# Nanobody variants against the HTH-type transcriptional repressor BluR

Target, BluR: MSGGERPRKSEQAFRTIGEVAEELGVAPHVLRFWETRFPQLRPLKRSGGRRYYRPEDVQLLREIRTLLYEEGFTIEGAKKHLKERRALARTEAAPAPDAASPHRQALLEEARRLRGLAAELRALLAAH

Starting nanobody, numbered sequentially along the chain: QGQLVESGGGLVQPGGSLRLSCADAGDISTIQLQAWYRQAPGKERELVARITGSGRISYADFVKGRFTISRDNAKSTLYLQMNSLKPEDTAMYYCARTSRSPNMVEPKAYWGQGTRVTVSA

Here is the predicted structure of the unmutated complex.
Amino acid sequence: MSGGERPRKSEQAFRTIGEVAEELGVAPHVLRFWETRFPQLRPLKRSGGRRYYRPEDVQLLREIRTLLYEEGFTIEGAKKHLKERRALARTEAAPAPDAASPHRQALLEEARRLRGLAAELRALLAAH
Amino acid sequence: QGQLVESGGGLVQPGGSLRLSCADAGDISTIQLQAWYRQAPGKERELVARITGSGRISYADFVKGRFTISRDNAKSTLYLQMNSLKPEDTAMYYCARTSRSPNMVEPKAYWGQGTRVTVSA
């Protein structure tokens, strides 16, 4: 029988949507909206309709929050950023990359961030 | 657009300096991004400089170290210090802000009315 309303506190514990909303400082409906926009999120819905997040989902939600609130990404920019990071990781994994190079990693991260910000700025201009 | 008011534009000789100000009555805790844009006659509006709520700054390539964006949170004012001005910097300059509160699924954008900068020989 699952303890669905009160998951364990370990880092491997599932988290309720309320717990994650409190941690991230966003309203629960914002998290539900992110579920519709970020297909990598795989929430668990239990009997009674409660949402739970796996530890990997909580980590992804933390990253999404950082991109949207701290780095100035739009949702579309954050989606592209995450997709491109996965593609780059796939490319670098195929060769045992000199991907440990700090300069290359910094350039790749900046390029991803700038693309997300460019999308936000274009949207602002289009609103006029 | 009513919450952002630019000032400090004017006529200046090439090589001169101007400091633009943008008074912004918005709630600082919700600011996601603040920026300066410019629009020259016949051209599209383009980014000049931006600063995120966390303080990360970036500039358009044409700035080449000549402009500095800054913010005074106590005065709720965004600045653009413009040095080594060139005739091609002649444009209407706008400040802009996006805000994202804990309850918003999409950010909201605010624009000022602009201040004119003319750099002529």

All structures and binding effects described here are computed estimates that would need to be confirmed by experiment.

## Round 1: R56Y

The replacement R56Y in CDR2 ranks worse than the starting design, which remains the reference, the best design so far. Binder Arg56 forms a salt bridge with target Glu71, although it also lies near the like charge of target Arg113. With tyrosine, the complex cannot be modelled reliably. A bulky, uncharged ring is probably a poor partner for the glutamate.

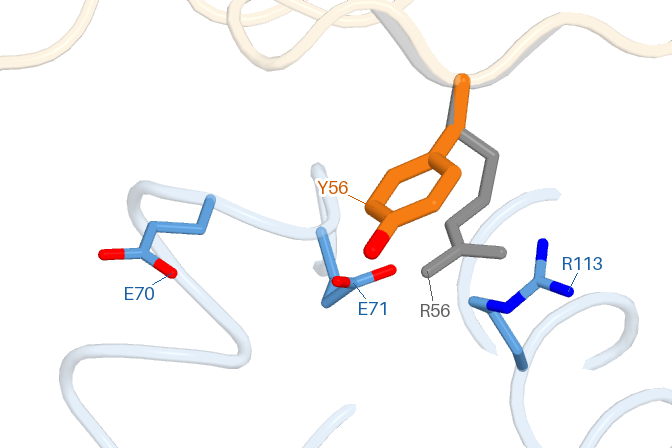
R56Y laid onto the reference pose near target Glu70, Glu71 and Arg113, with the old side chain gray, the new one orange and target residues blue. In every panel, a dashed line is a polar contact in that particular model; the text goes by what most predictions agree on, which may be fewer bonds.

## Round 2: R50G and N103L

Predicted affinity falls with R50G in CDR2 and N103L in CDR3, so neither is kept. In the reference, binder Arg50 rests against target Leu117, and the backbone of binder Asn103 hydrogen-bonds to target His29. The variant has no dependable binding geometry, and either replacement could be responsible.

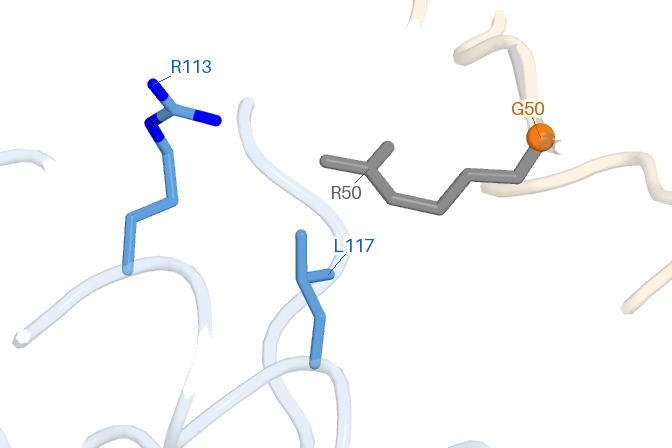
R50G laid onto the reference pose, with target Arg113 and Leu117.

## Round 3: R50N and R100L

Combining R50N in CDR2 with R100L in CDR3 is predicted to be beneficial, and this variant becomes the reference. Binder Asn50 only grazes target Leu117 and Leu121, but it removes a positive charge from beside target Arg113. Binder Leu100 packs against target Leu68 and Tyr69 as the arginine does, and binder Arg56 gains a salt bridge to target Glu110. Reduced repulsion and a better hydrophobic match may both contribute.

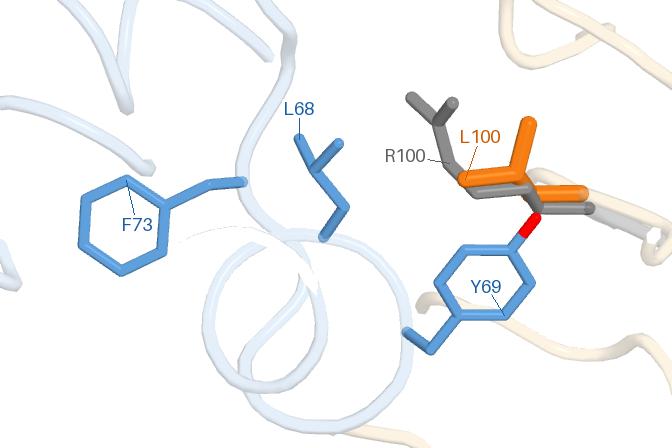
R100L with target Leu68, Tyr69 and Phe73.

## Round 4: S58G and A96V

S58G in CDR2 and A96V in CDR3 are together predicted to be neutral, and the reference stands. Binder position 58 gives up a marginal contact with target Leu114, while position 96 has no persistent contact either way. Binder Ser54 loses hydrogen bonds to target Glu70 and Glu71, and binder Trp111 leaves target His128. The contacts do not explain why these losses cost so little.

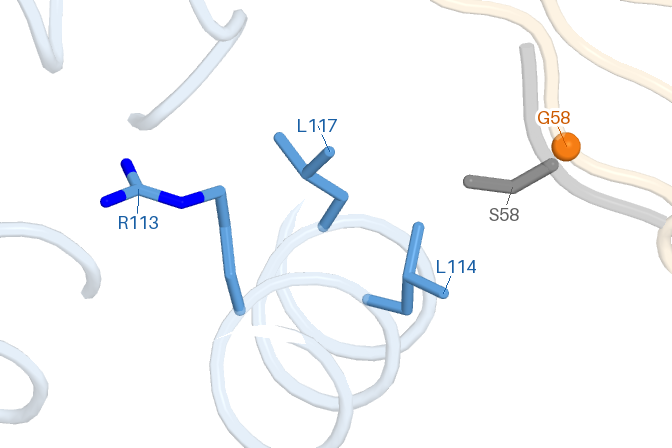
S58G with target Arg113, Leu114 and Leu117.

## Round 5: T52N and V105D

With T52N in CDR2 and V105D in CDR3, the design ranks far worse and is dropped. Binder Thr52 hydrogen-bonds to the backbone of target Glu70 and lies against Glu71, while binder Val105 sits on target Val30 and Phe33. No credible placement emerges for the variant. Putting a carboxylate on that hydrophobic patch is probably costly, but the change at 52 may also matter.

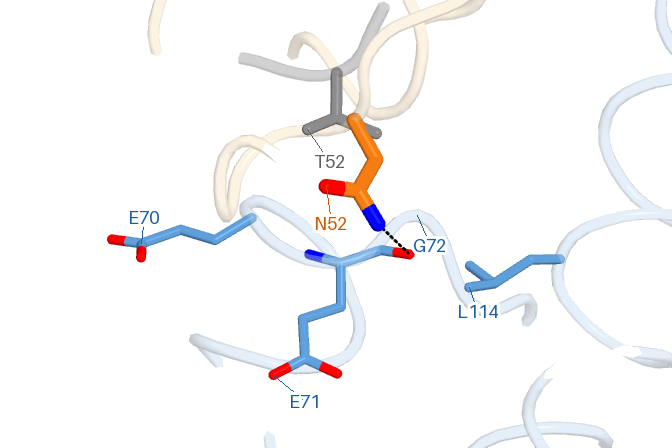
T52N with target Glu70, Glu71, Gly72 and Leu114.

## Round 6: L33S and S101I

L33S in CDR1 and S101I in CDR3 have a strongly negative predicted effect, and both are discarded. In the reference, binder Leu33 leans on target Glu120, and the backbone of binder Ser101 hydrogen-bonds to target Tyr69. The variant's pose is uncertain. Serine may provide too little packing at 33, or the branched isoleucine may disturb the CDR3 loop.

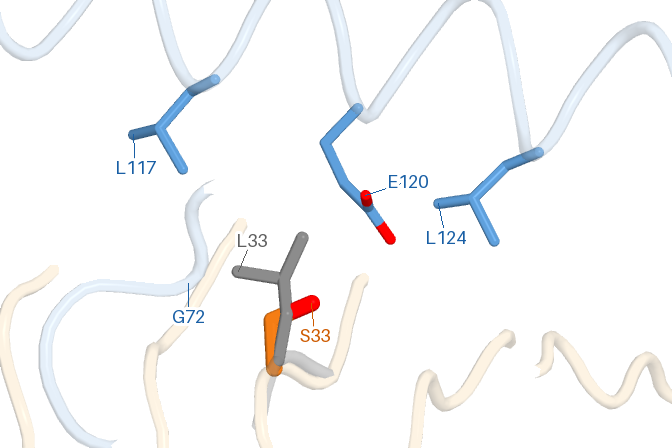
L33S laid onto the reference pose, with target Gly72, Leu117, Glu120 and Leu124.

## Round 7: A109D

When A109D is made in CDR3, predicted affinity falls sharply, leaving the reference unchanged. Binder Ala109 lightly brushes target Leu124 and Ala127, whereas the aspartate variant cannot be placed with confidence. In the reference's binding geometry, a charge here would plausibly lose hydration beside nonpolar residues without gaining a partner.

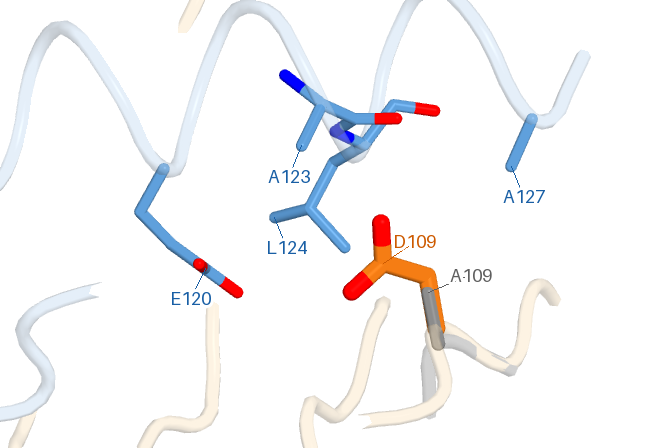
A109D laid onto the reference pose, with target Glu120, Ala123, Leu124 and Ala127.

## Round 8: P102G

P102G in CDR3 is predicted to be strongly deleterious, so proline stays. Binder Pro102 makes a main-chain hydrogen bond with the backbone of target Ala27, and the glycine variant yields no trustworthy complex. Glycine could form the same bond, which suggests that the proline ring matters by holding the loop in shape.

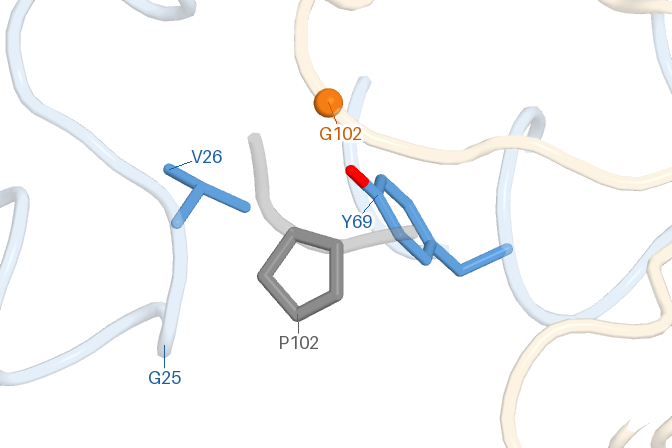
P102G laid onto the reference pose, with target Gly25, Val26 and Tyr69.

## Round 9: Q32I and S101M

The pair Q32I in CDR1 and S101M in CDR3 ranks far worse and is not carried forward. Binder Gln32 hydrogen-bonds to the backbone of target Leu68 and Phe73 and touches Gly72, while the binder's Ser101 backbone bonds to target Tyr69. The new contacts cannot be assigned reliably. As in round 6, position 101 receives a larger hydrophobic residue, which makes it a suspect, though neither round isolates it.

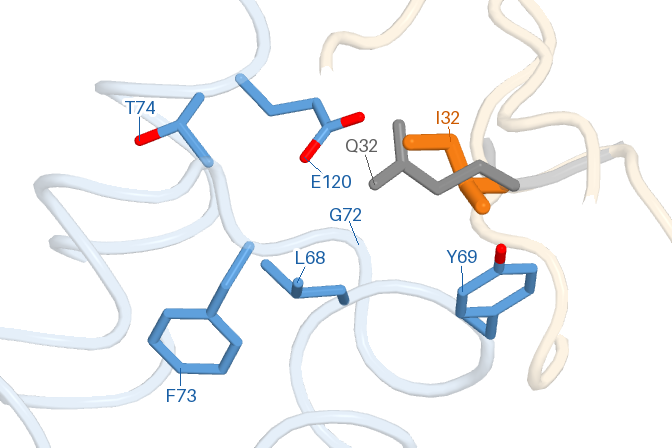
Q32I with target Leu68, Tyr69, Gly72, Phe73, Thr74 and Glu120.

## Round 10: G53R and N103D

With G53R in CDR2 and N103D in CDR3, predicted affinity rises, and both enter the reference. Binder Gly53 hardly reaches target Glu70, but Arg53 packs against it, forms a salt bridge and shares a backbone hydrogen bond with it. Binder Asp103 preserves the backbone bond to target His29. The added contacts are an attractive explanation, although the aspartate may contribute too.

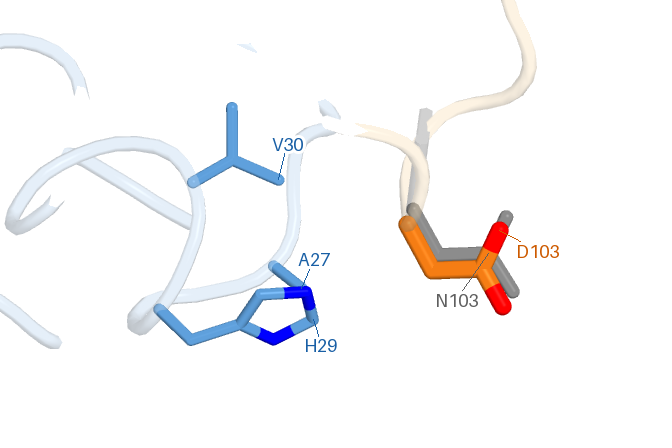
N103D with target Ala27, His29 and Val30.

## Round 11: Q32T

Q32T in CDR1 ranks better and is carried forward. Binder Thr32 packs against target Tyr69, giving up glutamine's hydrogen bonds to the backbone of target Leu68 and Phe73. Binder Leu33 also loses contact with target Gly72. Interface hydrogen bonds must repay the cost of shedding water and ordering a flexible side chain, so compact packing may be the better bargain here.

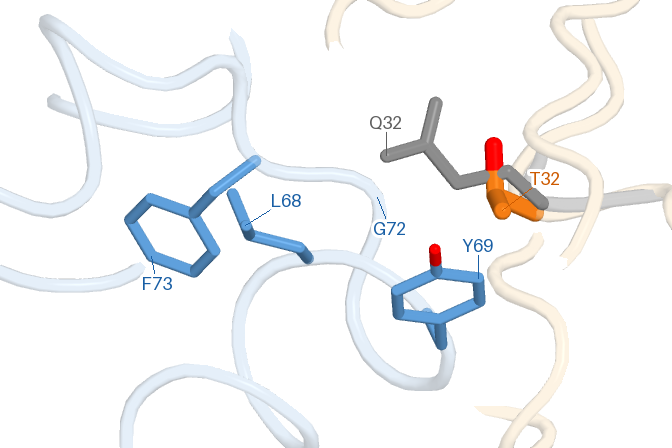
Q32T with target Leu68, Tyr69, Gly72 and Phe73.

## Round 12: R56N

R56N in CDR2 leaves predicted affinity about the same, and the reference keeps arginine. Binder Arg56 forms salt bridges with target Glu71 and Glu110 but presses against the positive Arg113. Asn56 simply hydrogen-bonds to target Glu71, so lost attraction and relieved repulsion may cancel. Together with round 1, this suggests that a well-placed polar partner for Glu71 matters more than charge.

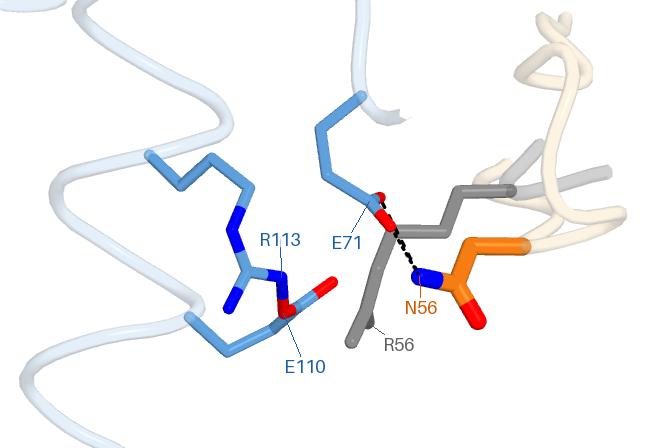
R56N with target Glu71, Glu110 and Arg113.

## Round 13: T98R and A109D

For T98R and A109D, both in CDR3, the predicted effect is positive, and the variant becomes the reference. Binder Thr98 and Ala109 both rest on target Leu124 before the change. Afterwards the pose shifts: Arg98 hydrogen-bonds to the backbone of target Gly72, and Asp109 has no lasting contact. Binder Trp111 leaves target Leu125 and His128, and binder Arg53 loses its salt bridge to target Glu70.

The shift may spare Asp109 the nonpolar surroundings proposed in round 7. The reference has also changed since then, so Arg98 cannot take sole credit.

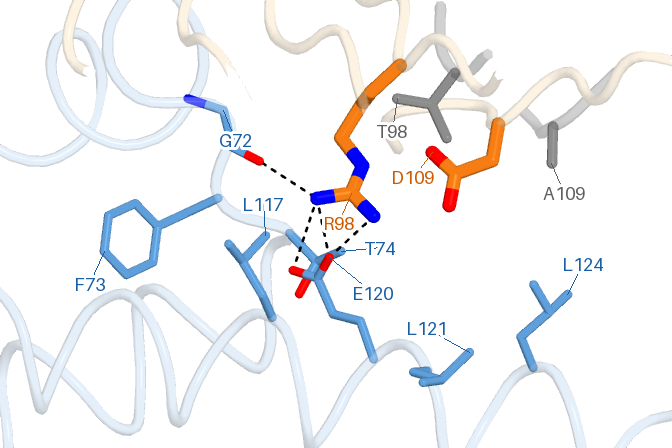
T98R and A109D with target Gly72, Phe73, Thr74, Leu117, Glu120, Leu121 and Leu124.

## Round 14: T32H and R98H

T32H in CDR1 with R98H in CDR3 ranks far worse, and the reference is retained. Binder His32 keeps the contact with target Tyr69, adds one with Gly72 and hydrogen-bonds to the Leu68 backbone, but binder His98 loses the bond to target Gly72. The pose moves, breaking the backbone bond between binder Arg53 and target Glu70 and separating binder Glu106 from target Phe33. These losses apparently outweigh the added contacts at 32.

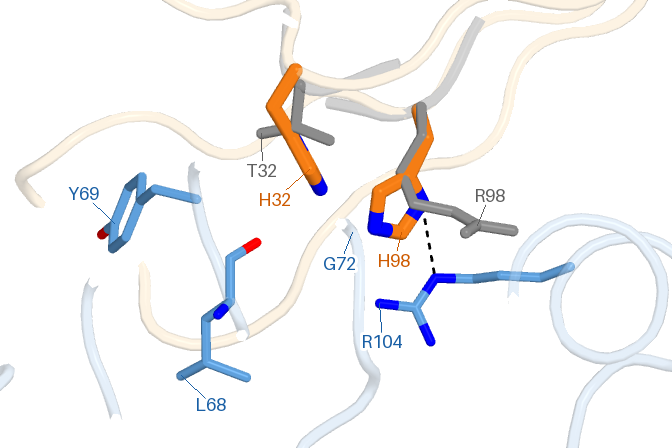
T32H and R98H with target Leu68, Tyr69, Gly72 and Arg104, the old binder laid onto the new pose.

## Round 15: T32V and V105T

T32V in CDR1 and V105T in CDR3 are jointly predicted to be deleterious and are not adopted. Both roughly preserve shape: binder Val32 still meets target Tyr69 and adds Gly72, and binder Thr105 still covers target Val30 and Phe33.

CDR3 contacts nevertheless rearrange. Binder Met104 engages target Tyr69, and binder Arg98 reaches target Thr74. Meanwhile binder Leu100 leaves target Leu68, and binder Ser101 and Pro102 lose their backbone bonds to target Tyr69 and Ala27. A hydroxyl on the hydrophobic patch may unsettle the loop, though Val32 could share the blame.

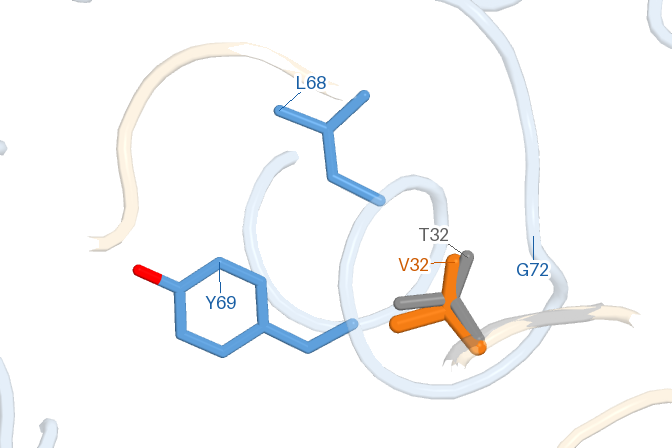
T32V with target Leu68, Tyr69 and Gly72, the old binder laid onto the new pose.

## The resulting design and what BluR favors

The best design overall comes from round 13 and carries Q32T, R50N, G53R, T98R, R100L, N103D and A109D. It ranks far better than the start, and its interface is predicted with confidence.

Final nanobody: QGQLVESGGGLVQPGGSLRLSCADAGDISTITLQAWYRQAPGKERELVANITRSGRISYADFVKGRFTISRDNAKSTLYLQMNSLKPEDTAMYYCARRSLSPDMVEPKDYWGQGTRVTVSA

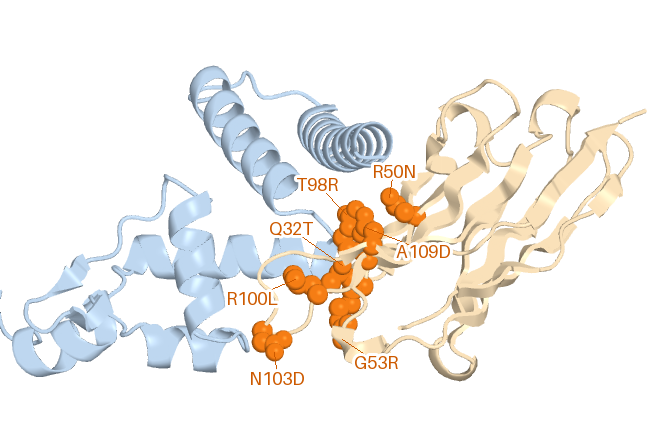
The whole final complex, with the target pale blue, the binder pale orange and side chains that differ from the start as orange spheres.

The predictions favor a binder that grips two stretches of the target, Ala27 to Phe33 and Leu68 to Gly72. CDR3 spans both, with hydrophobic Leu100 on target Leu68 and Tyr69, Val105 on target Val30 and Phe33, and Glu106 also against Phe33. Between them, the backbone of binder residues 101 to 103 hydrogen-bonds to target Tyr69, Ala27 and His29. This arrangement appears to need proline at 102 and probably a small residue at 101.

Around that loop, the models favor a compact threonine at binder position 32 against target Tyr69, and a long hydrogen-bond donor at 98 that reaches the backbone of target Gly72. CDR2 meets the target's acidic Glu70 and Glu71 through Thr52, Arg53, Ser54 and position 56, where arginine and asparagine rank alike.

The predictions argue against tyrosine at binder position 56 and glycine at 102. Less certainly, because the evidence comes from paired replacements, they disfavor bulky hydrophobic residues at 101, polar or charged ones at 105, and histidines at 32 and 98. Aspartate at 109 depends on context and seems best avoided when the pose holds it against the nonpolar surface around target Leu124.